Q: A lysine sits in a loop of beta-phosphoglucomutase from Chlamydiia, with a nanobody's leucines and a glutamate gathered around it. That enzyme is the target, and these are the sequences, each numbered sequentially rather than by an antibody scheme.

Target: MNFLQCDAIFFDFDGLLVNTEHLHFEAYRQMMLQNDASFPWDFPTFASVAHKSSTGLRKMITAHAPKLVEQKGWDTLYNEKKACYQALLKQGCLELMSGAEEILNRVKESKIPHCVVTNSTKEQVELIQEHLPILKQIPLWVTREDYDNPKPAPDGYLKAIELLKASGKMVGFEDALRGIRSLQGAKIDPILICSPDHPQMEEVSHEDFPHFSSFHQMLNSHFL

Starting nanobody: QVQLVESGGGLVRPGGSLRLSCAASGSISSFYLMGWYRQAPGKQRELVARINNRGNTDYADSVKGRFTISRDNAKNAVYLQMNSLKPEDTAVYYCNALDVWDEVEEYWGQGTQVTVSS

The predicted pose of the binder on its target:
């Protein structure tokens, strides 16, 4: 499939265009270390737990450090994690994912309607855009406030289709299977961009949609 | 300041034909999507036909096979050939255009009356 020959392109945000998944990982690690608790998980293990369940990280941390969670409470620890995340943003740890800048420039140069659809809030998106100005080139952002049900429901992508008045051949990029399901529910042809180390890749081997380890890998492939 | 200017409306007998034209004026980039909507008295505005920058079209079921949309990207113009006109096609026809390149912006014309009557 040549994505530059489609009629509209839809992008996920977190973990696809920007390294925010890694920043969340580091924020949890810093929060645990600040409380004198070890953080024995690597990024692939963290990501696997985070992608499977909204409560999975809480359960994993509680099992590892039950006295800490009992003494401080999860809400307090989560707020400390949020503070660590904000500090990482201010320190300039935010980066574009591999090949993201080139893909965005090629889509703009090819005059293809495109947008971002994200579970992140408008406030979160605006903060990141201040640190990565190329993101301001994207003409439409569908943020969490713009639709009812978050991914894996198709609501955000359906809203984006409505706003772009898109039709014909539509392609979407996601980093997670829940986002792929959201694209499929909106009848957008999905492409997964995900590290080969990510545990979800075991499930992907049984699927018939294209997948690549990065935008750079996709750009260097015969897929284009 | 972008303005869409319609022309080609008028009175025609059932079974007749009309060709609507719409051209953009002002300082503009090319539009992604151009099209025609119509509004009959007492009814809501409805899509008639639209065409994107690559020539892909979408038609209301009520006009398929009778109406043909086309565009001229160099002129930022859109056309609607209306054949086999029926009294139920009587409406004000509005030109519409969508720009999506730097930001999403939608434009409407002032409308042109089409009347199909014996």
């Amino acid at each position: 499939m040549n994505f530059l020959q489609c009629d509209a392109i839809f992008f996920d945000f977190d973990g696809l265009l920007v390294n925010t998944e890694h920043l969340h990982f580091e924020a949890y690690r810093q929060m645990m270390l600040q409380n004198d608790a070890s953080f024995p998980w690597d990024f692939p293990t963290f990501a696997s737990v985070a992608h499977k369940s909204s409560t999975g990280l809480r359960k994993m941390i509680t099992a590892h450090a039950p006295k800490l969670v009992e003494q401080k409470g999860w809400d307090t620890l989560y707020n400390e994690k949020k503070a660590c995340y904000q500090a990482l943003l201010k320190q300039g740890c935010l980066e574009l994912m591999s090949g993201a800048e080139e893909i965005l420039n090629r889509v703009k140069e090819s005059k293809i309607p495109h947008c971002v659809v994200t579970n992140s809030t408008k406030e979160q998106v605006e903060l990141i855009q201040e640190h990565l100005p190329i993101l301001k080139q994207i003409p439409l952002w569908v943020t969490r406030e713009d639709y009812d049900n978050p991914k894996p429901a198709p609501d955000g992508y359906l809203k984006a289709i409505e706003l772009l008045k898109a039709s014909g051949k539509m392609v979407g990029f996601e980093d997670a299977l829940r986002g792929i399901r959201s694209l499929q529910g909106a009848k957008i042809d999905p492409i997964l961009i995900c590290s080969p180390d990510h545990p979800q890749m075991e499930e992907v081997s049984h699927e018939d949609f294209p997948h690549f380890s990065s935008f750079h890998q996709m750009l260097n492939s015969h897929f284009l | 300041q972008v303005q869409l200017v319609e022309s080609g409306g008028g009175l025609v007998r059932p079974g007749g034909s009309l060709r609507l034209s719409c051209a953009a004026s002002g300082s503009i980039s090319s539009f992604y999507l151009m099209g025609w909507y119509r509004q009959a008295p007492g009814k809501q505005r409805e899509l008639v036909a639209r065409i994107n920058n690559r020539g892909n079209t979408d038609y209301a079921d009520s006009v398929k096979g009778r109406f043909t949309i086309s565009r001229d990207n160099a002129k930022n113009a859109v056309y609607l050939q209306m054949n086999s006109l029926k009294p139920e096609d009587t409406a004000v026809y509005y030109c519409n255009a969508l720009d999506v390149w730097d930001e999403v912006e939608e434009y409407w014309g002032q409308g042109t009356q089409v009347t199909v009557s014996s």

How is the interface arranged?

A: That lysine is Lys165. The binder's CDR3 covers it and the nonpolar Pro113, Leu140 and Leu164, while CDR2 reaches Cys6 and Asp7. All structures and outcomes here are computed predictions, untested by experiment. Each mutant is compared with the reference, the best design so far.

Q: What do the changes Y32R and R54K do? The binder's Tyr32, in CDR1, rests on the target's Pro113, and Arg54, in CDR2, hydrogen-bonds to the Cys6 backbone.

A: They are predicted to destabilize the complex. No reliable pose emerges, so losing either the aromatic ring or arginine's hydrogen-bonding head could be responsible.

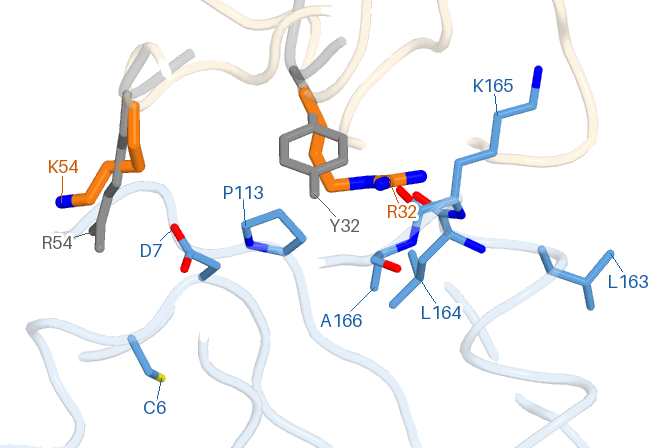
Y32R and R54K overlaid on the reference pose near Cys6, Asp7 and Pro113, with old side chains gray, new ones orange and target residues blue. Throughout, dashed lines are the polar contacts of just the one model drawn; a bond that most other predictions lack is treated as absent in the text.

Q: And D102R with E103Y? Both CDR3 residues graze the target's Pro139, and Asp102 also brushes Lys108.

A: This mutant is also predicted to destabilize the complex, and its placement is uncertain. Removing two negative charges and adding a positive one near Lys108 may be unfavorable.

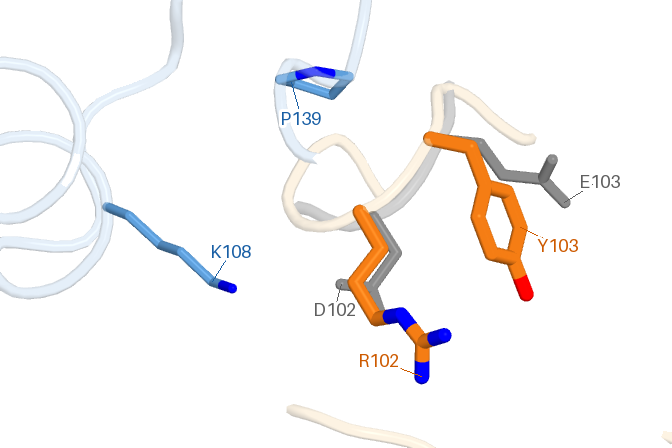
D102R and E103Y beside the target's Lys108 and Pro139.

Q: Asn56, in CDR2, hydrogen-bonds to the target's Asp7. What about N56Y?

A: The prediction is that it destabilizes the complex. Without a dependable pose, losing that bond is only a possible explanation.

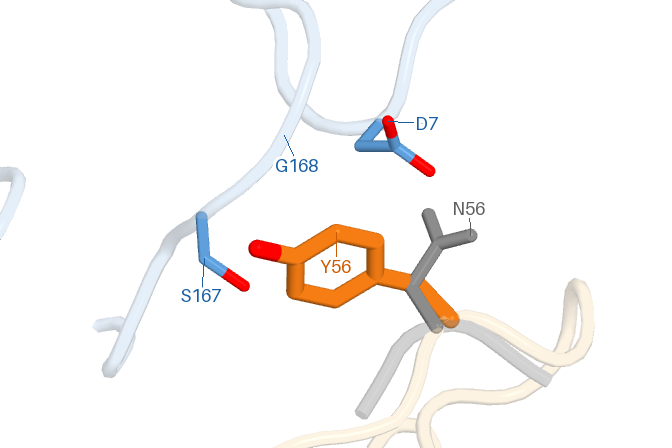
N56Y near the target's Asp7, Ser167 and Gly168.

Q: Take R54S with D102I, replacing the arginine at the Cys6 backbone and the aspartate near Lys108 and Pro139.

A: Together they are predicted to destabilize the complex, leaving the binding mode unresolved. Serine may be too short to reach the backbone, and isoleucine cannot attract a lysine's charge.

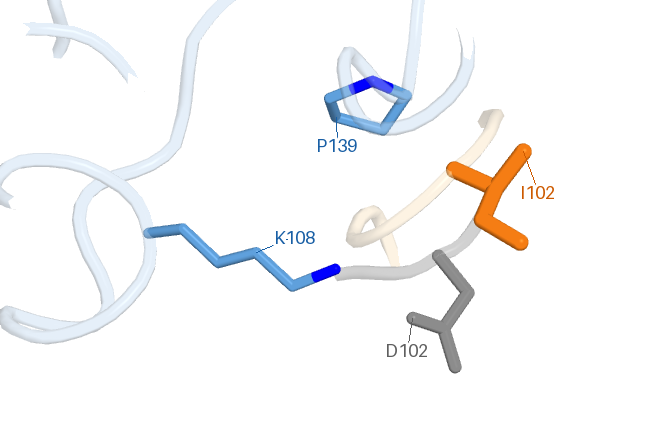
D102I overlaid on the reference pose near Lys108 and Pro139.

Q: How does R54D fare with N96R? Arg54 has its backbone bond, and Asn96, in CDR3, only skims the target's Lys165.

A: The pair is predicted to destabilize the complex. No clear pose results, but each change could bring like charges together: Asp54 near Asp7, and Arg96 near Lys165.

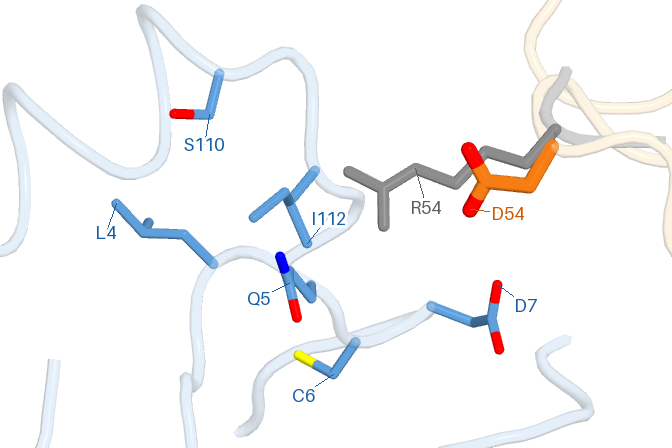
R54D overlaid on the reference pose near Gln5, Cys6 and Asp7.

Q: Leu33, in CDR1, lies against the target's Lys165, and Leu98, in CDR3, against Leu164 and Lys165. What follows from L33V and L98F?

A: These changes are predicted to stabilize the complex, and the mutant becomes the reference. Val33 almost lets go of Lys165, while Phe98 keeps the leucine's partners. Elsewhere in the binder, Arg50 meets Lys165, Asp102 forms a salt bridge with Lys108, and Arg54 trades its backbone bond for contact with Asp7. The ring may cover Leu164 and the lysine's hydrocarbon stem better, with valine making room, though the two effects cannot be separated.

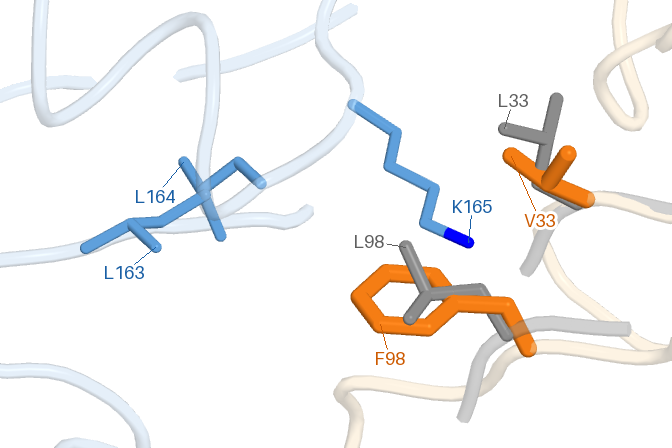
L33V and L98F beside the target's Leu163, Leu164 and Lys165.

Q: What about F98Y with E106R? Phe98 covers Leu164 and Lys165, and Glu106, also in CDR3, forms a salt bridge with Lys165.

A: This is predicted to destabilize the complex severely, and no trustworthy pose remains. The charge reversal probably turns attraction into repulsion, although the added hydroxyl might also fit poorly.

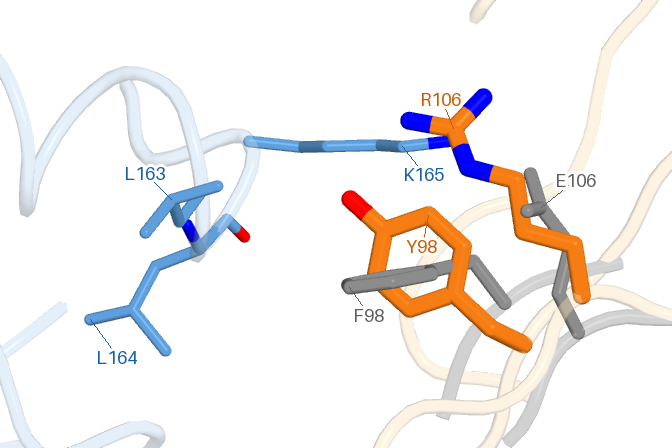
F98Y and E106R overlaid on the reference pose near Leu164 and Lys165.

Q: In the current reference, Asn56 lies against the target's Ser167 and Gly168. What does N56Y do here?

A: Here it is predicted to stabilize the complex, and it is carried forward. Tyr56 sits on the same loop, and the binder's Asn52 gains a hydrogen bond to Asp7. A flat ring plausibly suits the backbone exposed at a glycine. Earlier, this change removed a bond to Asp7; now Asn56 has a different role, which may explain the opposite outcome.

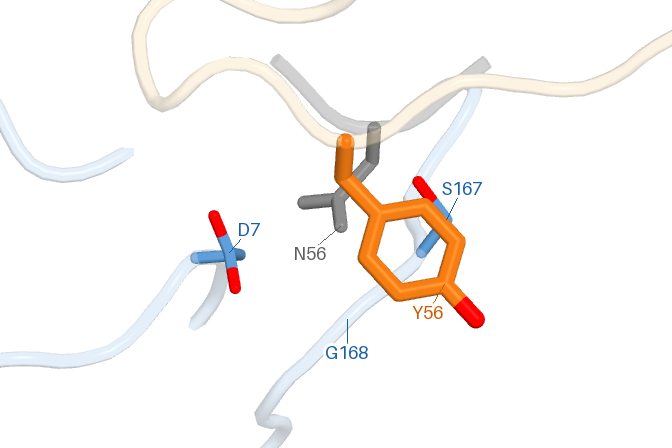
N56Y with the target's Ser167, Gly168 and Asp7.

Q: Consider S29Q and R54E. Ser29, in CDR1, has no lasting target contact, while Arg54 lies along Cys6 and Asp7, forming a salt bridge with the latter.

A: They are predicted to destabilize the complex strongly. The pose is undetermined, but a glutamate facing Asp7 is the likelier cause.

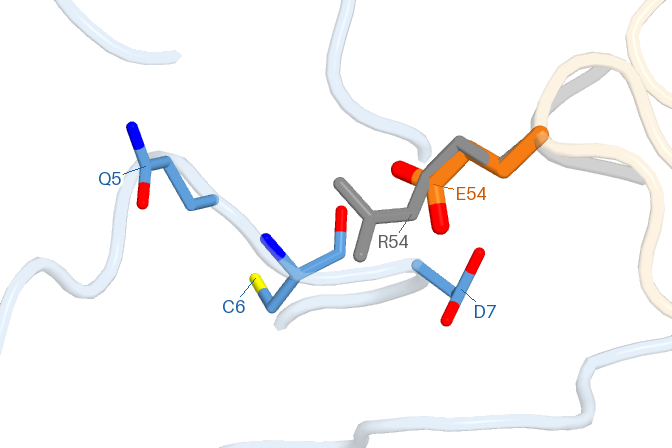
R54E overlaid on the reference pose near Gln5, Cys6 and Asp7.

Q: In CDR3, Trp101 leans on the target's Lys111 and Pro113, and Val104 on Leu140. What happens with W101Q and V104T?

A: The mutant is predicted to destabilize the complex. Gln101 merely grazes Lys111 and Pro139, and Thr104 leaves Leu140 to brush Pro139. Arg54 gains a hydrogen bond to the Gln5 backbone, but this apparently cannot offset the lost nonpolar packing.

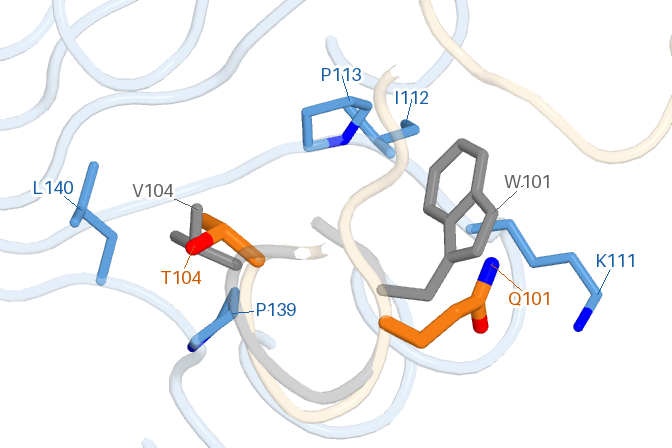
W101Q and V104T near the target's Lys111, Pro113, Pro139 and Leu140.

Q: And V100Y with W101F? Val100 touches the target's Pro113, Pro139 and Leu164, and Trp101 touches Lys111 and Pro113.

A: This pair is predicted to stabilize the complex and joins the reference. Tyr100 keeps valine's partners, extends to His114 and Leu140, and hydrogen-bonds to both the backbone and side chain of His114. Phe101 preserves tryptophan's contacts. The binder's Arg50 loses its contact with Lys165, Asn96 its hydrogen bond to that lysine, and Asp102 its salt bridge. Tyrosine filling a nonpolar hollow while anchoring its hydroxyl probably outweighs those losses, though Phe101 may contribute.

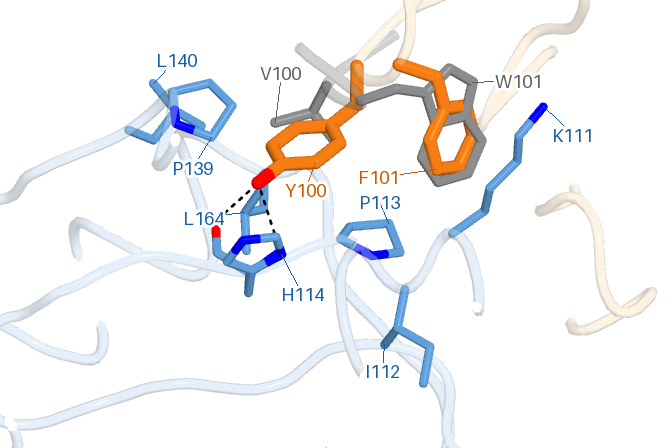
V100Y and W101F among the target's Lys111, Pro113, His114, Pro139, Leu140 and Leu164.

Q: Tyr32 now hydrogen-bonds to the target's Asp7 backbone as well as resting on Pro113, and Val104 contacts Leu140. What of Y32L with V104M?

A: They are predicted to destabilize the complex by a wide margin. Leu32 still meets Pro113 but cannot make the hydrogen bond, and Met104 still meets Leu140. Phe101 gains contact with Ile112, while the bonds from Asp58 to Ser167 and from Tyr100 to the His114 side chain disappear. Tyr32 may help position the whole interface, but methionine could share the blame.

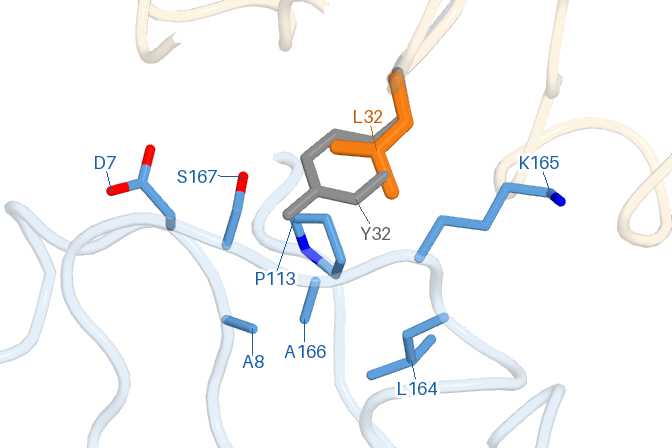
Y32L near the target's Asp7, Ala8 and Pro113.

Q: What does Y56Q do, where Tyr56 lies on Ser167 and Gly168?

A: On its own, it is predicted to destabilize the complex greatly. Gln56 touches the same residues and Arg50 regains Lys165, so the contacts do not explain the drop. Perhaps a flexible amide, like the earlier asparagine, covers this loop less well than a ring.

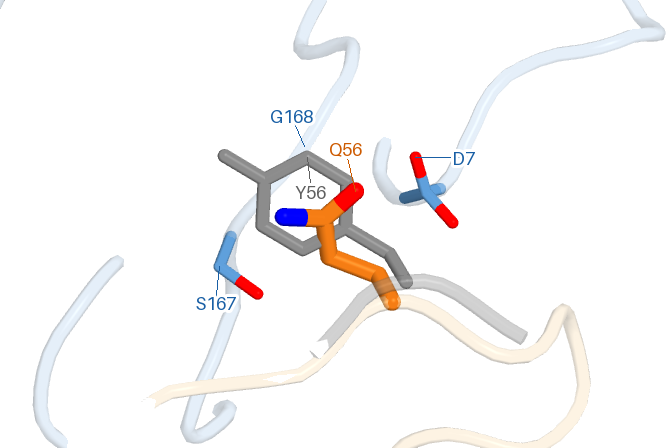
Y56Q beside the target's Ser167, Gly168 and Asp7.

Q: F98L and Y100V restore two starting residues. Phe98 covers Leu164 and Lys165, and Tyr100 spans the nonpolar patch and bonds to His114. What is the result?

A: Reverting them is predicted to destabilize the complex sharply. Leu98 keeps the same partners, but Val100 reaches only Pro113 and Leu164. New hydrogen bonds from the binder's Tyr37 and Asn96 to Lys165 do not compensate. The lost His114 bonds and packing are the likely cause, though the smaller residue at 98 may matter too.

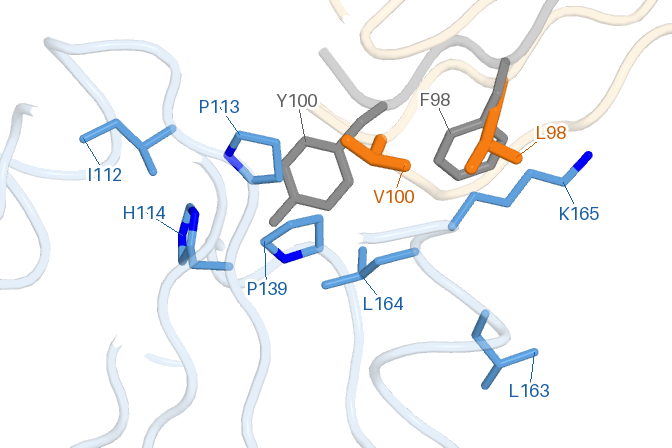
F98L and Y100V near the target's Pro113, His114, Leu164 and Lys165.

Q: Which design is best overall?

A: The one carrying L33V, N56Y, L98F, V100Y and W101F. It is predicted to form a far more stable complex than the start, with moderate confidence in its interface.

Final nanobody: QVQLVESGGGLVRPGGSLRLSCAASGSISSFYVMGWYRQAPGKQRELVARINNRGYTDYADSVKGRFTISRDNAKNAVYLQMNSLKPEDTAVYYCNAFDYFDEVEEYWGQGTQVTVSS

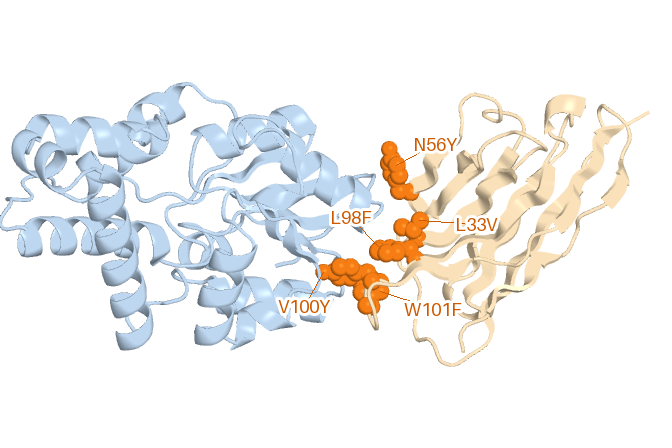
The whole final complex, with the target pale blue, the binder pale orange and side chains that differ from the start as orange spheres.

Q: What does this target want from a binder?

A: The predictions favor aromatic rings on its nonpolar surfaces: Tyr100 among Pro113, Pro139, Leu140 and Leu164, bonded to His114; Phe98 over Leu164 and Lys165; Phe101 against Lys111 and Pro113; and Tyr32 on Pro113, bonded to the Asp7 backbone. Val104 covers Leu140, and Tyr56 suits Ser167 and Gly168 once Val33 and Phe98 are present. Around these, they favor complementary charges, Arg54 for Asp7 and Glu106 for Lys165, with hydrogen bonds from Asn52 to Asp7 and Asp58 to Ser167.

They disfavor acids facing Asp7, added positive charge near Lys165 or Lys108, polar replacements at 101 and 104, and giving up the tyrosines. Only position 56 was changed alone, so the other preferences are inferred from paired changes and modelled contacts.